# A nanobody against a GNAT family N-acetyltransferase from Clostridium

Target sequence: MLLVNYFKSFFDNNYFCGYVGVLDNKIVAISVGMKKPWINGIEYYIDEFCVDYDMQGKGIGSSFIKGIEEDISKQGMNGMILNTEKDFPSYNFYIKNGFKGIDNLVVLGK

Starting nanobody, numbered sequentially like the target: DVQLQESGGGLVQAGGSLRLSCAASGSGISIAMMGWWRQAPGKEREFVARILLESNIRLADSVKGRFTISIDSAENTLALQMNRLKPEDTAVYYCFAISLGLYWGQGTQVTVSS

All structures here were computed, and every gain or loss in binding is a prediction rather than a measurement.

## CDR2 and CDR3 against the target's strands

The first design combined L53R/L100S. In the starting nanobody, which served as the baseline, Leu53 of CDR2 lay against the target's Ile30, Cys50, Val51 and Asp52, while Leu100 of CDR3 touched its Val4. The pair was predicted to impair binding severely. No reliable pose emerged. Replacing two leucines with polar residues may have cost nonpolar contact, but their effects could not be separated.

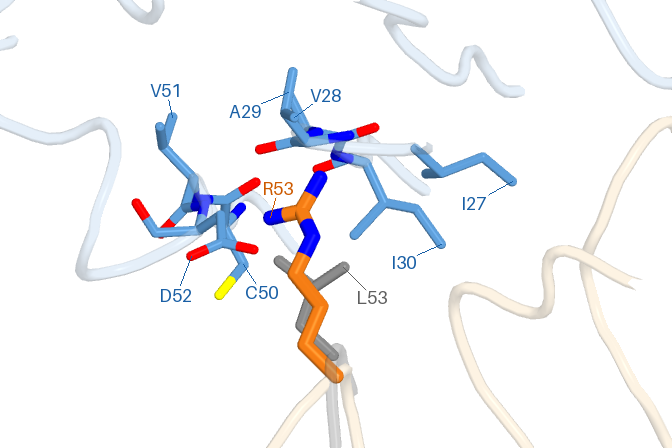
L53R, laid onto the earlier design's pose, near target Ile30, Cys50 and Asp52, with the old side chain gray, the new one orange and the target's residues blue. Dashes in these pictures mark polar contacts in a single prediction; only those that persist from model to model count as bonds in the text.

R58I/I98F replaced Arg58 of CDR2, which formed salt bridges with the target's Asp47 and Glu48, and Ile98 of CDR3, which touched its Tyr6 and Ile30. This design scored far below the baseline. It could not be placed with confidence, so either the lost charge or the added ring might have been responsible.

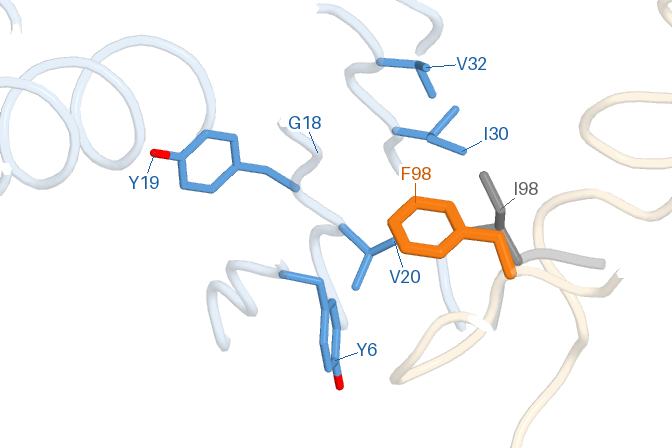
I98F with target Tyr6, Val20, Ile30 and Val32.

I98W/G101D altered the same isoleucine along with Gly101 of CDR3, which only grazed the target's Tyr6. The prediction was strongly deleterious. Again the pose was uncertain. Tryptophan may have been too bulky, or aspartate may have restricted a loop that relied on glycine's flexibility.

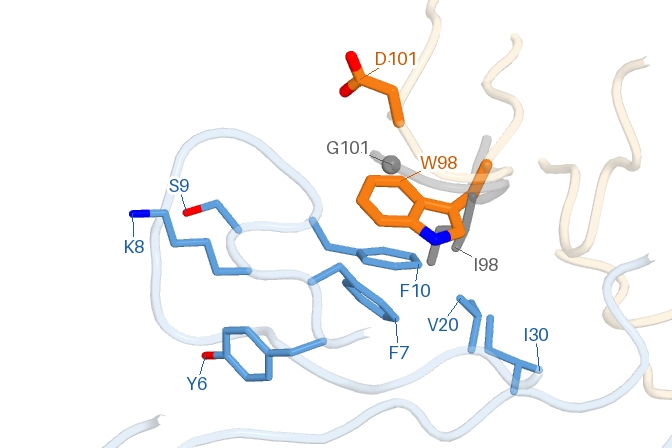
I98W and G101D near target Tyr6, Phe7, Phe10 and Ile30.

L53F/L100Y put aromatic rings in place of the leucine by the target's Ile30 and Cys50 and the leucine by its Val4. The modelled interaction got stronger, and this became the baseline. Phe53 kept the leucine's partners and extended to the target's Ile27, Val28 and Ala29, while Tyr100 met its Val22 and Ile27. The binder's Ile29 lost its contacts, but its Leu102 gained one with target Phe7. Broader coverage of nonpolar surface probably helped, although this design alone could not show which ring mattered.

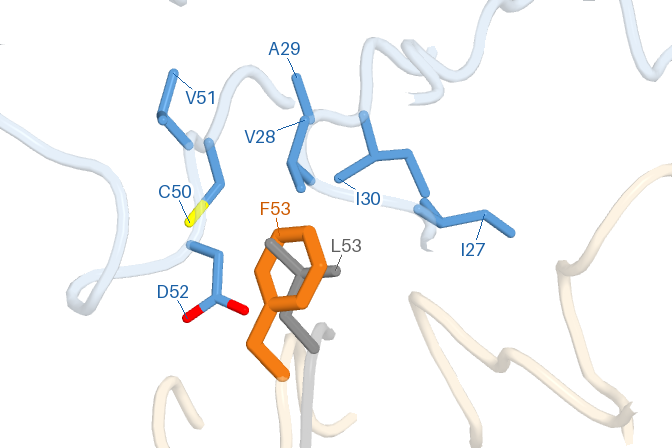
L53F with target Ile27 through Ile30 and Cys50 through Asp52.

## The CDR1 hydrogen bond and the flanking loops

S30F changed a CDR1 serine that touched the target's Ile27 and hydrogen-bonded to its backbone. It was predicted to be harmful. Phenylalanine still touched Ile27, but the hydrogen bond disappeared, as did the contact between binder Leu102 and target Phe10. A small polar side chain apparently suited this backbone site better than a ring.

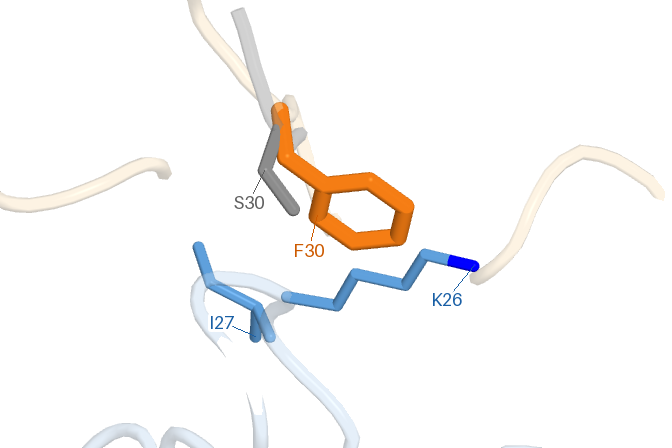
S30F beside target Lys26 and Ile27.

R58H/I98P returned to the arginine paired with the target's Asp47 and Glu48 and the isoleucine against its Tyr6 and Ile30. Predicted binding was greatly impaired. The model gave no dependable arrangement. Histidine is shorter than arginine and mostly uncharged, and proline may have distorted the backbone at the base of CDR3.

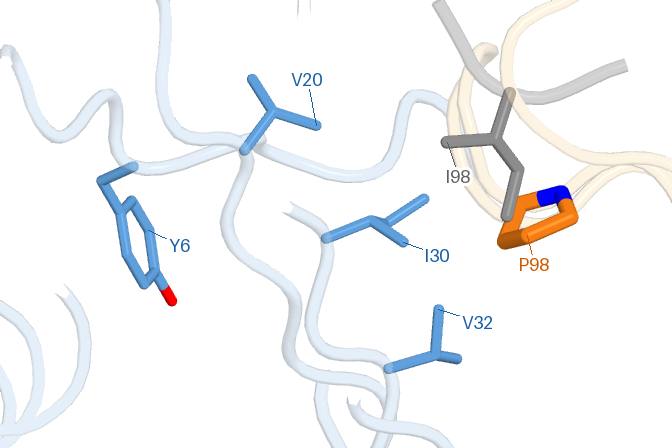
I98P among target Tyr6, Val20, Ile30 and Val32.

F53Y/L102A added a hydroxyl to the ring spanning the target's Ile27 to Ile30 and shortened a CDR3 leucine that touched its Phe7 and Phe10. The design scored well below the baseline. With no trustworthy pose, an awkwardly buried hydroxyl and the loss of the leucine's contacts both remained possible causes.

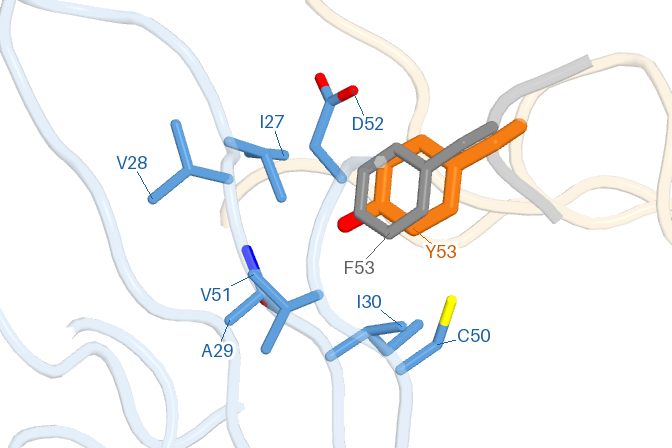
F53Y near target Ile27, Ile30, Cys50 and Val51.

## CDR2 beside the target's acidic pair and cysteine

R58L, made alone, altered the binder's partner for target Asp47 and Glu48. The change was predicted to be neutral and was not kept. Leu58 had no lasting contact with the target, and binder Leu102 left target Phe7 and Phe10. The salt bridges thus seemed dispensable, perhaps because water competes well for exposed charges. This cast suspicion on position 98 in the earlier pairs that also changed Arg58.

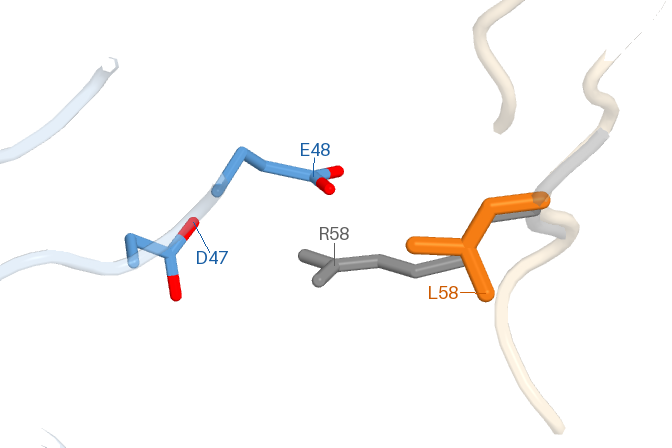
R58L opposite target Asp47 and Glu48.

L52I moved the branch point of a CDR2 side chain that touched the target's Ile30 and Cys50. It was predicted to improve binding and entered the baseline. Ile52 retained only the Cys50 contact, so the contacts did not explain the gain. Branching nearer the backbone may have steadied CDR2 while keeping its nonpolar bulk.

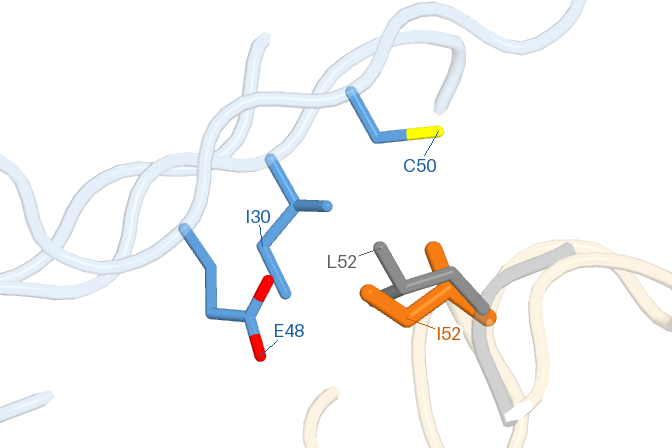
L52I with target Ile30, Glu48 and Cys50.

I52T then replaced that isoleucine, resting on the target's Cys50, with a smaller, polar residue branched at the same carbon. The modelled interaction became much weaker. Thr52 scarcely reached the cysteine, binder Phe53 lost target Ile27, and binder Glu54 moved against Cys50, close to the like charge of target Asp52. Branching alone was evidently insufficient, and the position seemed to need hydrophobic volume too.

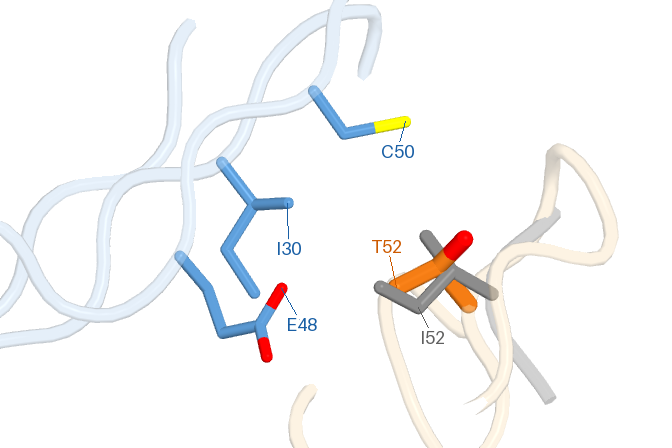
I52T with target Ile30, Glu48 and Cys50.

## The loops around the target's Ile27

S30E/F53V changed both the serine bonded to the target's Ile27 backbone and the ring lying across its Ile27 to Ile30 and Cys50 to Asp52. Together they were predicted to be very harmful. No convincing complex was found. Valine could hardly have covered the same surface, and glutamate may have been too long for the hydrogen bond.

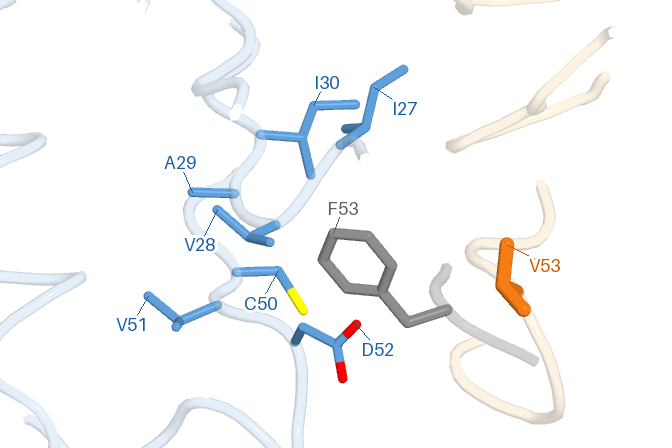
F53V facing target Ile27 through Ile30, Cys50 and Val51.

I29L/S30D altered adjacent CDR1 residues: Ile29, by then without a persistent partner, and the serine bonded to target Ile27. The design scored above the baseline and replaced it. Leu29 also stayed clear of the target, while Asp30 kept the backbone hydrogen bond and added contact with target Lys26. Elsewhere, binder Met33 reached target Val32, binder Leu102 met target Ser9, and binder Ile98 traded target Tyr6 for Phe7. A short acidic residue beside a lysine offered a plausible explanation, though no salt bridge appeared and Leu29 may have contributed through loop shape.

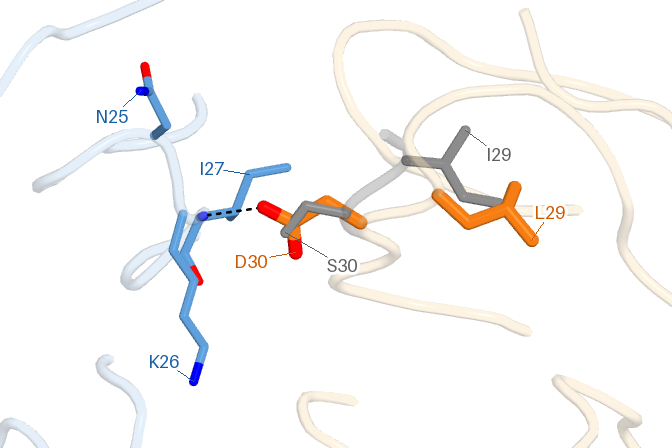
S30D and I29L near target Asn25, Lys26 and Ile27.

Y100L restored the original CDR3 residue where tyrosine touched the target's Val22 and Ile27. It was predicted to be harmless but no improvement, so tyrosine stayed. Leucine kept Ile27 and gave up Val22, and binder Met33 lost target Val32. The ring seemed optional here, which suggested that Phe53 had supplied most of the earlier gain from L53F/L100Y.

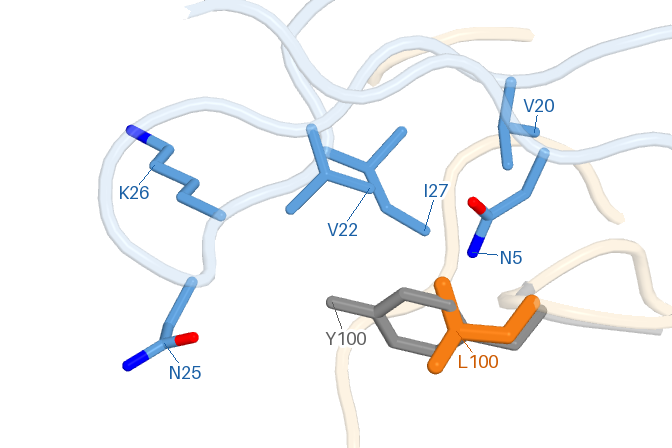
Y100L near target Val22, Lys26 and Ile27.

## The patch beneath Phe53 and its neighbours

F53P/L102F replaced the ring covering the target's Ile27 to Ile30 and Cys50 to Asp52, together with the leucine touching its Ser9. The changes were predicted to be highly deleterious. Pro53 made no sustained contact, Phe102 met target Phe16, and the framework's Trp104 lost target Phe11. Uncovering the patch was a likely cause, although the shift around CDR3 could also have mattered.

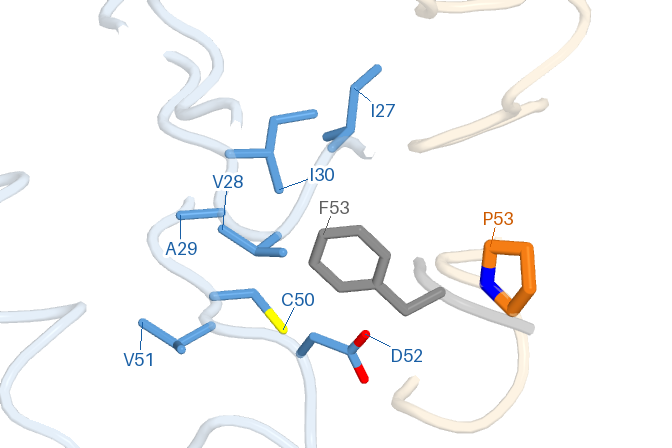
F53P opposite target Ile27, Ile30, Cys50 and Val51.

F53E/I98F changed that same phenylalanine and the isoleucine that now touched the target's Phe7 and Ile30. The result scored far below the baseline. Its placement was unresolved. Glutamate would have brought a negative charge to a largely nonpolar patch bordered by target Asp52, and a ring at 98 may have been too large.

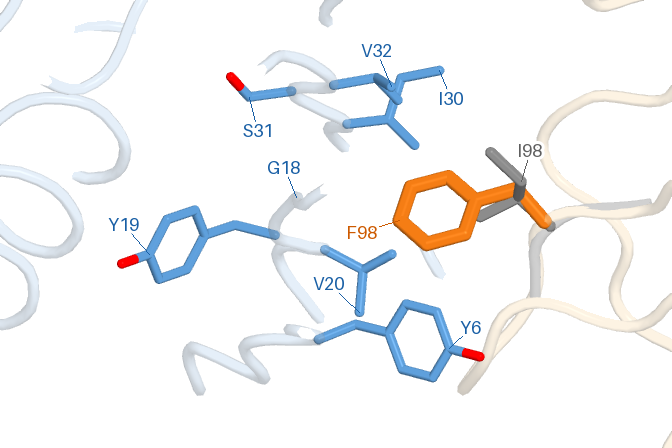
I98F near target Tyr6, Val20, Ile30 and Val32.

F53R/N56W substituted Phe53, on its patch between target Ile27 and Asp52, and Asn56 of CDR2, which just brushed target Cys50. The modelled interaction weakened sharply. Arg53 formed a hydrogen bond to the backbone of target Ile27 and a salt bridge with Asp52, while Trp56 found no stable partner. The new polar bonds probably did not repay the lost nonpolar coverage, though a cost from tryptophan could not be excluded.

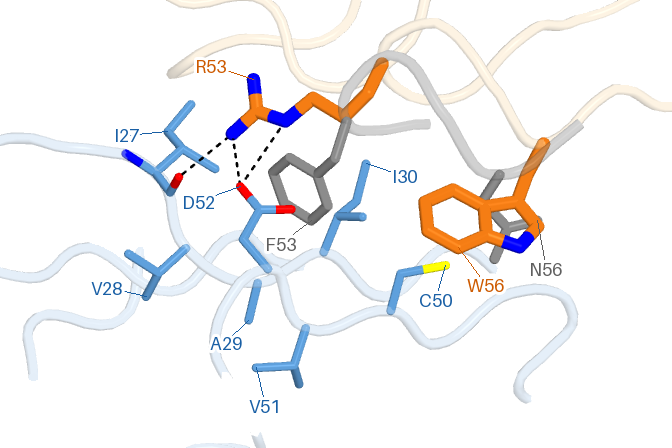
F53R and N56W with target Ile27, Ile30, Cys50 and Asp52.

D30Y acted on the aspartate that touched the target's Lys26 and Ile27 and bonded to the latter's backbone. It was predicted to impair binding. Tyrosine still touched both residues but lost the hydrogen bond, and binder Met33 again left target Val32. As with S30F, a ring seemed a poor substitute for the bond.

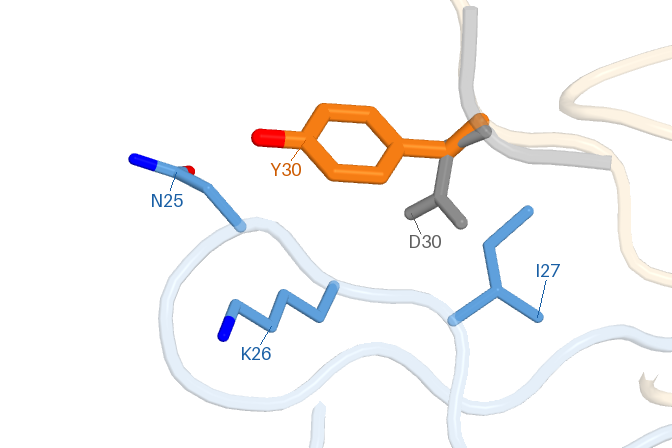
D30Y beside target Asn25, Lys26 and Ile27.

D30S/F53L restored two starting residues, replacing the aspartate by target Lys26 and Ile27 and the ring over the neighbouring patch. The pair was predicted to be strongly harmful. Ser30 kept the hydrogen bond but lost Lys26, and Leu53 reached only target Cys50, Val51 and Asp52, no longer touching Ile27 to Ile30. The extra reach of the replaced residues probably mattered, in unknown shares.

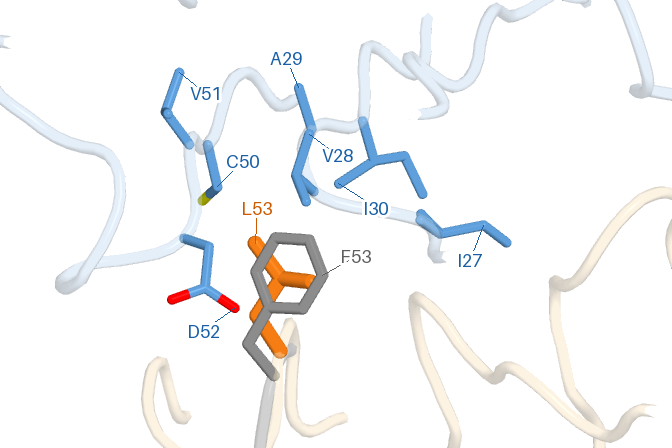
F53L with target Ile27 through Ile30 and Cys50 through Asp52.

## What the target favors

The best design carried I29L/S30D/L52I/L53F/L100Y. It scored far above the starting nanobody, with moderate confidence in its modelled interface.

Its sequence: DVQLQESGGGLVQAGGSLRLSCAASGSGLDIAMMGWWRQAPGKEREFVARIIFESNIRLADSVKGRFTISIDSAENTLALQMNRLKPEDTAVYYCFAISYGLYWGQGTQVTVSS

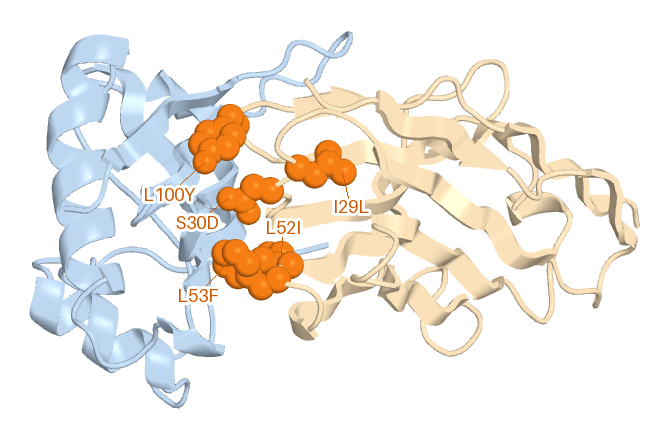
The whole final complex, with the target pale blue, the binder pale orange and the side chains that differ from the start as orange spheres.

The predictions favored phenylalanine at binder position 53, spanning the target's Ile27 to Ile30 and Cys50 to Asp52. Every design that replaced it scored much lower, although each carried a second change. Position 52 was best served by isoleucine against target Cys50, ahead of leucine and far ahead of threonine. Position 30 called for a short polar residue able to hydrogen-bond to the target's Ile27 backbone, with aspartate, introduced alongside Leu29, the leading choice.

In CDR3, the predictions supported keeping Ile98 against target Phe7 and Ile30, though it was never changed alone. Position 100 accepted tyrosine or leucine against target Ile27, and the salt bridges of binder Arg58 appeared optional. They argued against rings at 30 and a small polar residue at 52 and, less conclusively, against rings or proline at 98 and charged or smaller side chains at 53.